# Editing a minibinder against ribosomal protein L24

The target was 50S ribosomal protein L24 from Candidatus Bathyarchaeota archaeon.

Target sequence: MVNERHLAYKSSSVHLSRELRAKYGFRSLPVRTGDRVLIIRGDYKGVEGDVSRVDRNRGRIYVSGVYRENARGEQRLVPIPLNSVILVKIDEKDKWRQRIIERKRKAVKEASESGA

Starting binder sequence: GEEEEGDAETEADRRRDREIGEDLLEFFIERLENRPSEEMKARLRRFRRIMGVDNEELVRRAYRALEAA

Backbone model:
């Protein structure tokens, strides 16, 4: 039986910018609030902002400052597909995130060194 | 460790990154040309660093746009 919570977390992965890939050594990471992204397609292409919310089940993120007005004149955060953004800054403020990053960096290094 | 991934960069990943980078660089160049500002210049410079675009024609266009703005 597969752990659905673990799989949903992994499915929220976003590609890293070239700069971040050079720094961290891996190419994708599950996105979380506090990360910073650049929108690469859609109506908000070119906008950079902080992730304010993640909907892992639908594969959507919400970016601070990216709003649209609904029919009632209310500002609503726009849901952005995961494949429409790249990570430009990773939040490393807590030890859970640090452990995830370290484990992923180690796994990539071990795979490349062993050739396994 | 139950994670299994091919996080290593592939030829398909390099092509995808190149296409994304070139598309966005052209996008930022056009916006700077249409509405020059220090903010748009800063965004263009930052994007070039973030994506590392090496297309000589686009890079030359970017420099021209930055000088003209």
């Amino acid at each position: 039986m597969v752990n659905e919570r673990h799989l949903a977390y992994k499915s929220s992965s976003v590609h890293l910018s070239r700069e971040l890939r050079a720094k961290y050594g891996f190419r994708s990471l599950p996105v979380r609030t506090g990360d910073r992204v650049l929108i690469i397609r859609g109506d908000y292409k070119g906008v950079e902002g902080d992730v304010s919310r993640v909907d892992r089940n639908r594969g959507r993120i919400y970016v601070s400052g990216v709003y649209r007005e609904n029919a009632r004149g209310e500002q609503r955060l726009v849901p952005i597909p995961l494949n429409s953004v790249i990570l430009v800054k990773i939040d490393e403020k807590d030890k859970w995130r640090q452990r995830i990053i370290e484990r992923k960096r180690k796994a990539v290094k071990e795979a490349s060194e062993s050739g396994a | 460790g139950e994670e299994e991934e091919g996080d290593a960069e592939t030829e398909a990943d390099r092509r995808r990154d190149r296409e994304i980078g070139e598309d966005l660089l052209e996008f930022f160049i056009e916006r700077l040309e249409n509405r020059p500002s220090e903010e748009m210049k800063a965004r263009l410079r930052r994007f070039r660093r973030i994506m590392g675009v090496d297309n000589e024609e686009l890079v030359r266009r970017a420099y021209r746009a930055l000088e003209a703005a």

All structures and binding outcomes here were computed, not measured.

## 1. L24R

The first edit put arginine in place of binder L24, a helix 1 residue that packed against target I40 and K45. Incorporating L24R was predicted to reduce affinity sharply, so the starting design remained the current lead. No reliable bound structure emerged. A long, charged side chain probably fitted poorly where leucine had met isoleucine and the hydrocarbon stem of lysine.

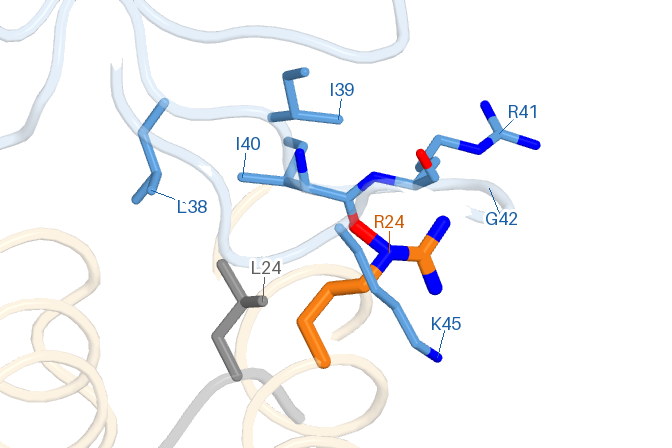
L24R near target I40 and K45, with the old side chain gray, the new one orange and target residues blue. Throughout, dashed lines are the polar contacts of just the one model drawn; some don't hold up in repeat predictions, and the text doesn't count them.

## 2. A8V

Binder A8, in the loop before helix 1, grazed target R27. The A8V variant was predicted to bind about as well as the current lead and was not kept. Valine brushed target R27 and A111, apparently too lightly to matter.

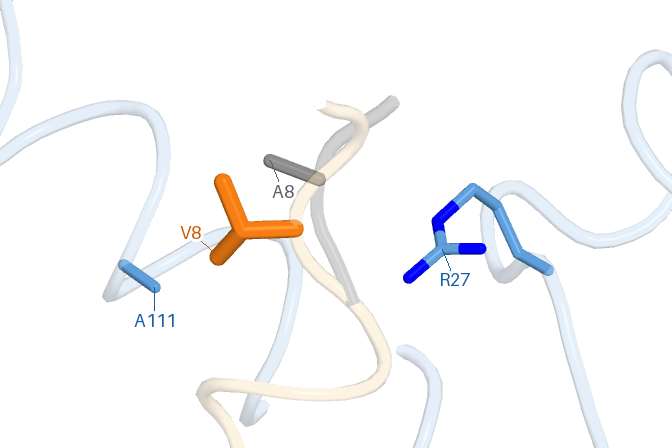
A8V beside target R27 and A111.

## 3. E9Y

Binder E9, in the same loop, made only glancing contact with target R21 and R27. With E9Y, predicted binding went up greatly, and this candidate became the current lead.

The tyrosine packed against target R21. Binder D7 also gained a backbone-to-backbone hydrogen bond with target R27 and packing against target K104, while binder D13 gained packing against target H15. An aromatic ring can lie along an arginine side chain, and that contact may have steadied the surrounding loop.

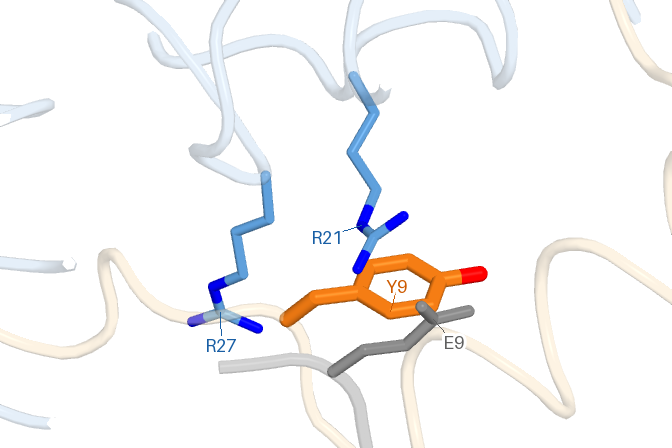
E9Y with target R21 and R27.

## 4. F27Y

This edit added a hydroxyl to binder F27, which lay against target K45 from helix 1. Of the two, the current lead and the F27Y variant, the better predicted binder was the lead. Tyrosine only skimmed K45, suggesting that the more polar ring sat less well along the lysine's stem.

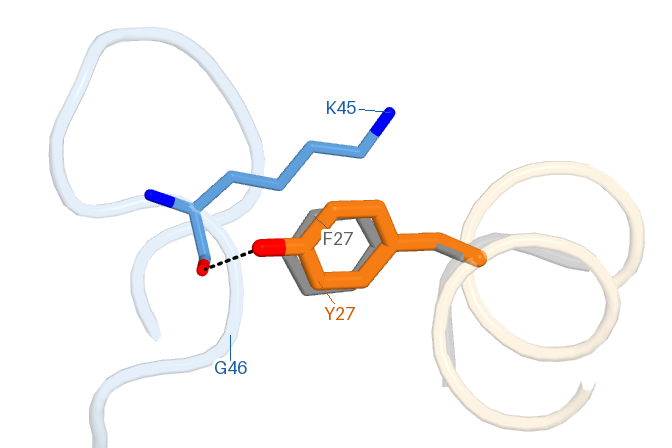
F27Y near target K45 and G46.

## 5. A8V with Y9 present

In the current lead, binder A8 lightly touched target R27 and V108. Carrying A8V, the binder roughly matched the lead in predicted binding, and alanine stayed. Valine now packed against target V108, but this small hydrophobic contact seemed to add little.

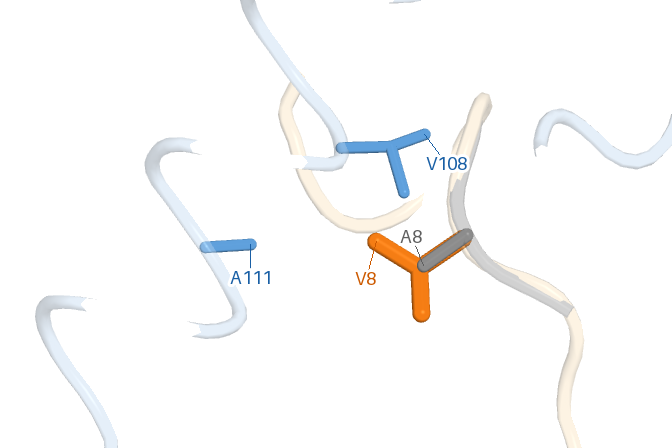
A8V beside target V108 and A111.

## 6. G6E

Binder G6, in the opening loop, had faint contact with target R27. Adding G6E made predicted binding weaker, and the edit was dropped. E6 formed a backbone hydrogen bond to target R27, while binder D13 lost its packing against target H15. Glycine's flexibility may have been worth more than the new bond.

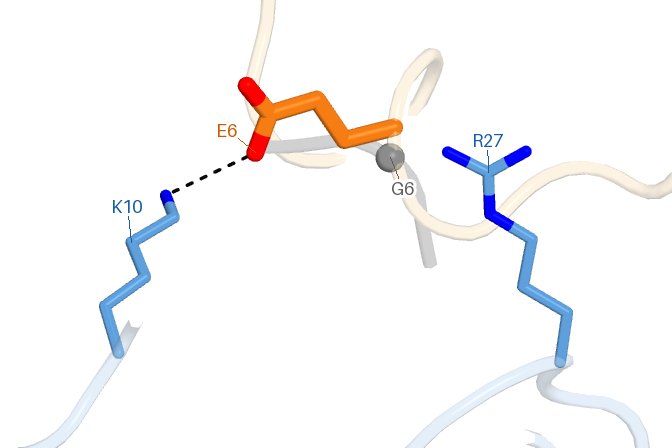
G6E with target K10 and R27.

## 7. L24Q

Glutamine replaced binder L24 at its contact with target I40 and K45. Incorporating L24Q was predicted to cut affinity severely, so leucine stayed. The candidate could not be placed reliably on the target. Because glutamine is neutral, loss of hydrophobic packing offered a better shared explanation for this result and L24R than charge alone.

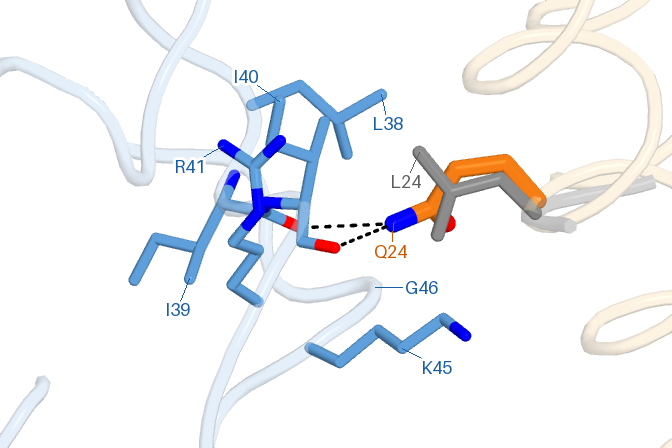
L24Q near target L38, I40 and K45.

## 8. D17L

Binder D17, on helix 1, only brushed target H15 in the current lead. The D17L variant was predicted to bind worse and was set aside. Leucine packed against target R21, but neighbouring binder R16 lost its hydrogen bond to target H15. The extra hydrophobic bulk may have disturbed this polar patch.

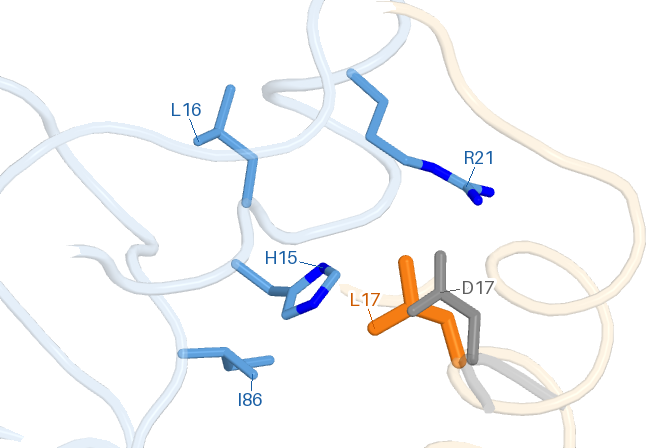
D17L among target H15, L16, R21 and I86.

## 9. R46Q

Binder R46, on helix 2, packed against target E48 and formed a salt bridge with it, although it also lay near the like-charged target R36. With R46Q, predicted binding went down steeply, and arginine was retained. No dependable complex was obtained. Arginine's reach and attraction to E48 probably outweighed any repulsion from R36.

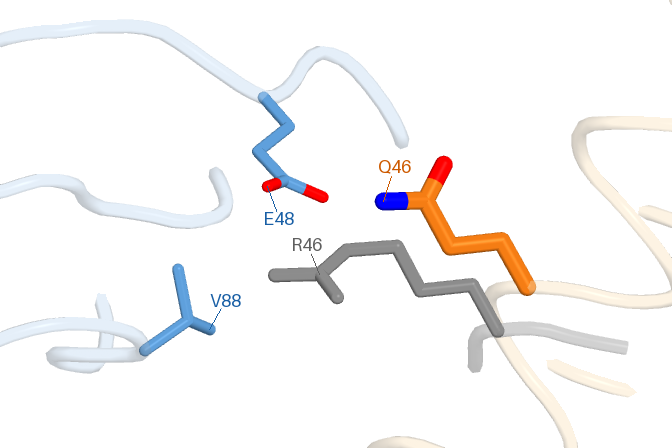
R46Q with target E48 and V88.

## 10. E4V

Binder E4, near the start of the opening loop, had no consistent contact with the target. Between the current lead and the E4V variant, the prediction favored the lead. Valine found no lasting partner either, and binder D13 lost its packing against target H15. The contacts did not explain how the edit acted.

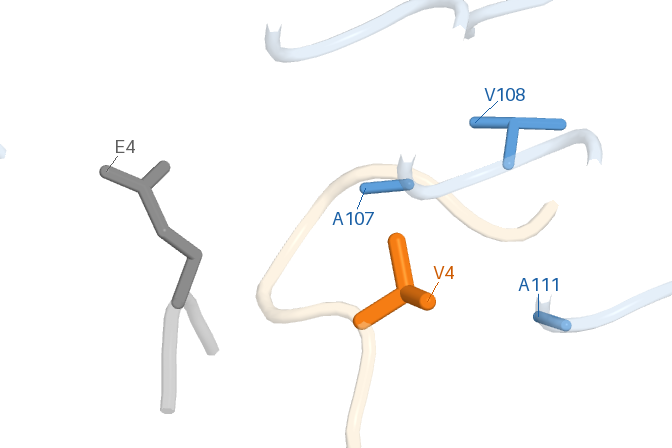
E4V near target A107, V108 and A111, with the old binder laid onto the new pose.

## 11. L24D

This edit placed aspartate where binder L24 rested against target I40 and K45. The binder carrying L24D fell far short of the current lead in predicted binding and was discarded. Its placement on the target was uncertain. Positive, neutral polar and negative replacements had now all fared badly, pointing to a need for hydrophobic packing even beside a lysine.

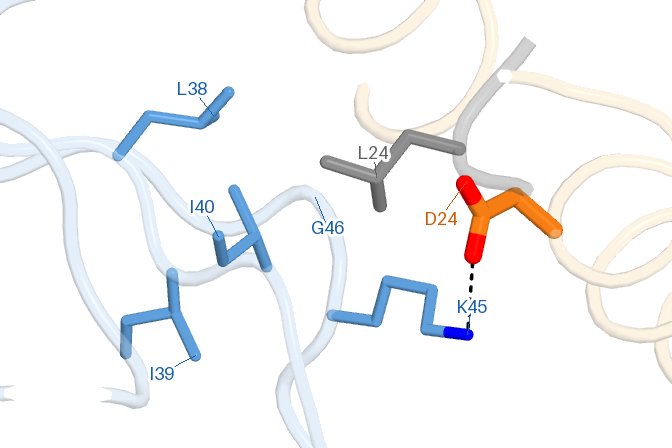
L24D near target I40, K45 and G46.

## 12. D13M

Binder D13, on helix 1, packed against target H15 and R27 and formed a salt bridge with the latter. Adding D13M was expected to make binding much weaker, so aspartate stayed. No trustworthy bound arrangement was found. Methionine could not pair with the arginine's charge, which was the likely cost.

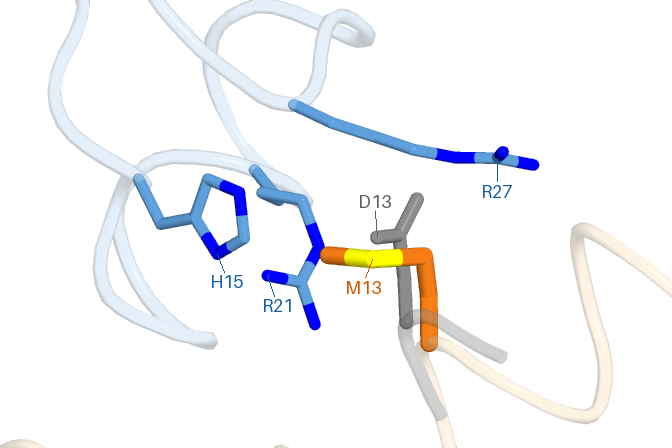
D13M with target H15, R21 and R27.

## 13. F27N

Asparagine replaced the ring of binder F27, which lay against target K45. Incorporating F27N was predicted to reduce affinity greatly, and the edit was rejected. The modelled complex was too uncertain to interpret. Together with the milder loss from tyrosine, this suggested that the site preferred a broad, nonpolar ring.

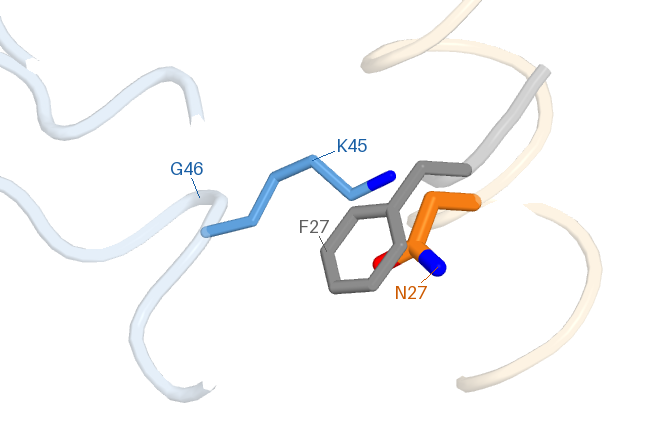
F27N beside target K45 and G46.

## 14. G52E

Binder G52, in the loop after helix 2, made a backbone hydrogen bond to target R18. The G52E variant was predicted to bind about as well as the current lead and was not adopted.

Glutamate packed against target R18 and formed a salt bridge with it. However, that arginine lost its backbone hydrogen bond with binder I50 and its salt bridge with binder D54, and binder D13 no longer packed against target H15. The edit appeared to exchange interactions without a net gain.

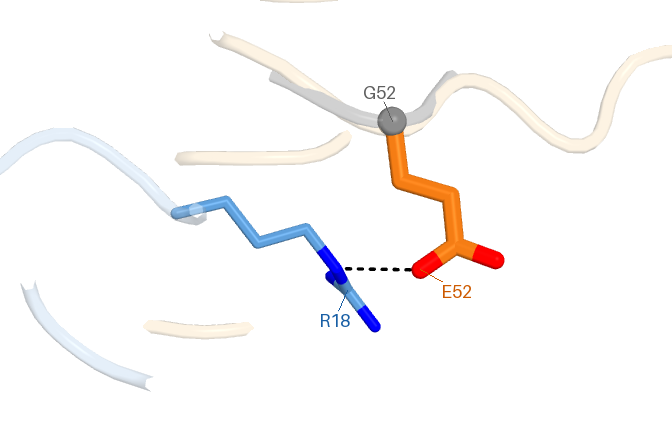
G52E with target R18.

## 15. R43E

This edit reversed the charge of binder R43, a helix 2 residue that just reached target G46. Of the current lead and the R43E variant, the lead was the better predicted binder. Glutamate made no persistent target contact, and binder D13 lost its packing against target H15. These small changes left the cause unclear.

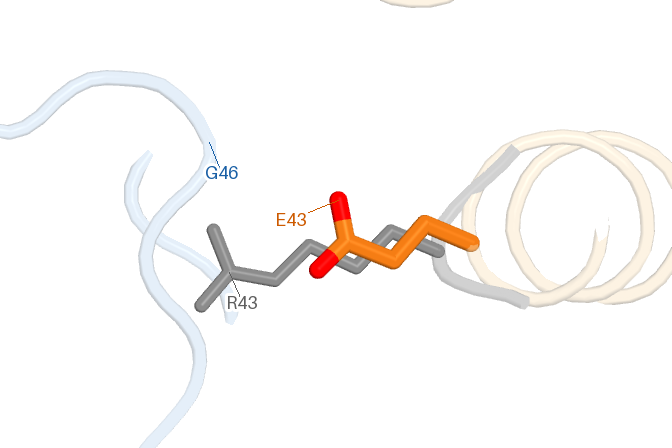
R43E near target G46.

## 16. D7Q

Binder D7, in the opening loop, shared a backbone hydrogen bond with target R27 and met target K104 through packing and a salt bridge. Carrying D7Q, the binder was predicted to underperform the current lead by a wide margin, so D7 stayed.

Glutamine made a hydrogen bond to target R27 but lost the K104 contacts, and binder D13 stopped packing against target H15. A short acidic side chain probably helped tether the loop between target R27 and K104.

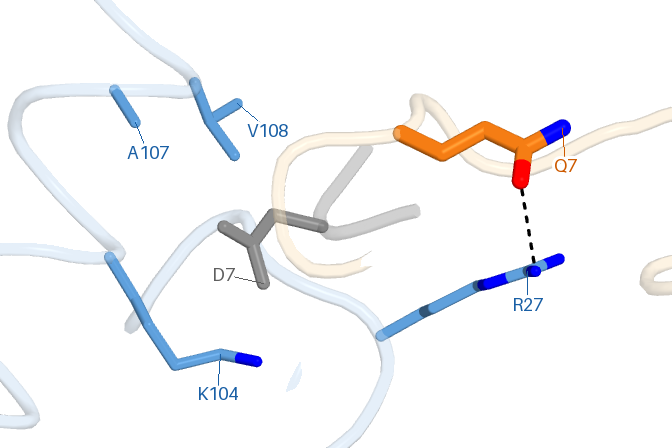
D7Q with target R27, K104, A107 and V108.

## 17. G52P

Proline replaced binder G52, the loop residue with a backbone hydrogen bond to target R18. Adding G52P was predicted to make binding tighter, and this candidate, which retained E9Y, became the current lead.

Proline preserved the hydrogen bond, while binder D17 and M51 both gained packing against target R18. Its ring restricts the backbone and may have held the loop in a shape suited to that arginine.

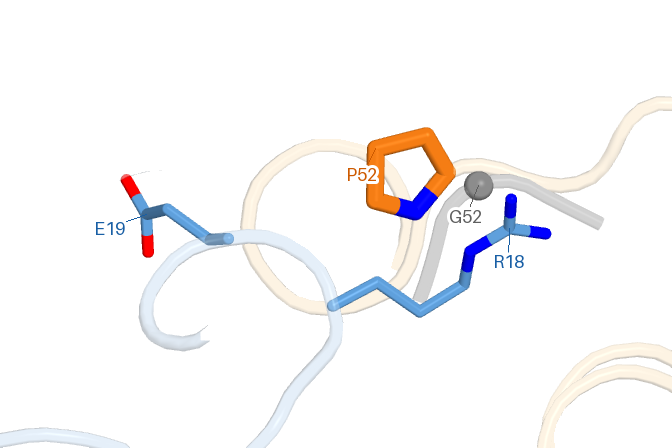
G52P beside target R18 and E19.

## 18. Y9G

This edit removed the side chain of binder Y9, which packed against target R21. With Y9G, predicted binding dropped far below that of the current lead, and tyrosine stayed. Glycine had no stable target contact, and binder D7 lost its backbone hydrogen bond with target R27 and its packing against target K104. Both had arrived with tyrosine, supporting the idea that the ring organized the loop.

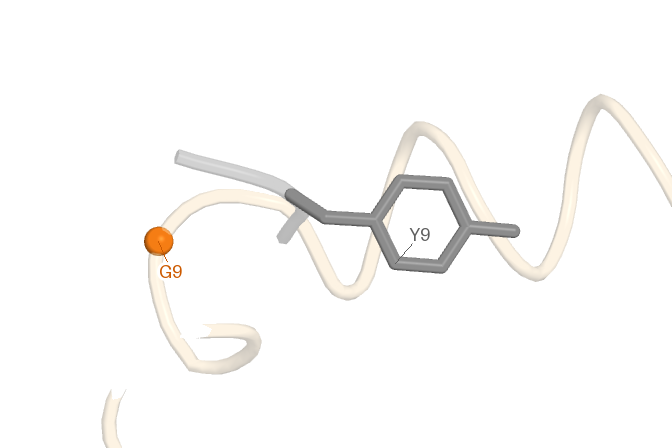
Y9G, with the old binder laid onto the new pose and no target residue close enough to draw.

## 19. Y9E

Binder Y9, resting against target R21, was returned to its original glutamate. Incorporating Y9E was predicted to reduce affinity, and the reversal was not kept. Glutamate formed a salt bridge with target R18, but binder D7 lost its backbone hydrogen bond with target R27 and both its packing and salt bridge with target K104. The new charge pair may have softened the loss relative to glycine without replacing the ring's support.

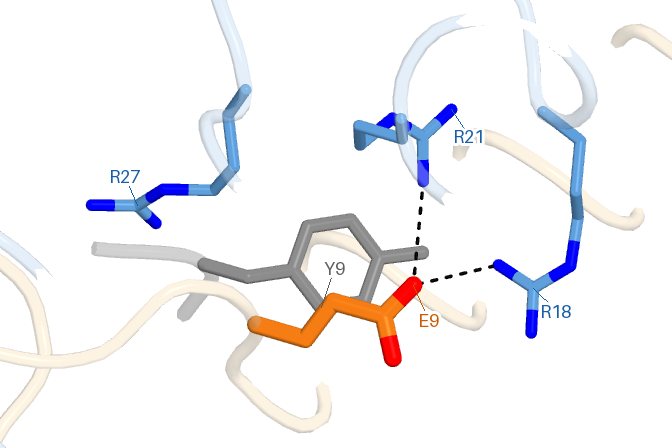
Y9E among target R18, R21 and R27.

## The final design and what the target favored

The best design carried E9Y and G52P and was predicted, with a confidently modelled interface, to bind far better than the starting binder.

Final binder sequence: GEEEEGDAYTEADRRRDREIGEDLLEFFIERLENRPSEEMKARLRRFRRIMPVDNEELVRRAYRALEAA

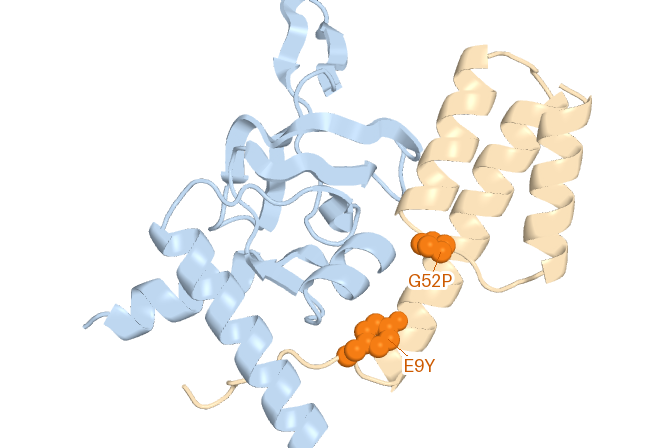
The whole final complex, with the target pale blue, the binder pale orange and the side chains that differ from the start as orange spheres.

The predictions favored nonpolar side chains at binder positions 24 and 27: leucine against target I40 and K45, and phenylalanine against K45. Binder I20, F28, F47, I50 and M51 extended the packing across target I40, G46, L38, V88 and I86, respectively, although none was edited. Around this patch, the preferred residues were charged, with binder D7 facing target K104, binder D13 facing target R27 and binder R46 facing target E48.

In the binder's loops, the predictions favored tyrosine at position 9 against target R21 and proline at position 52 beside target R18, while position 8 accepted alanine or valine. They argued against polar replacements at 24 or 27, removing the charges at 7, 13 or 46, and giving up the ring at 9. Even binder positions with little contact, including 4, 6, 17 and 43, did better unchanged, and a new contact was no predicted advantage when it came at the expense of existing ones.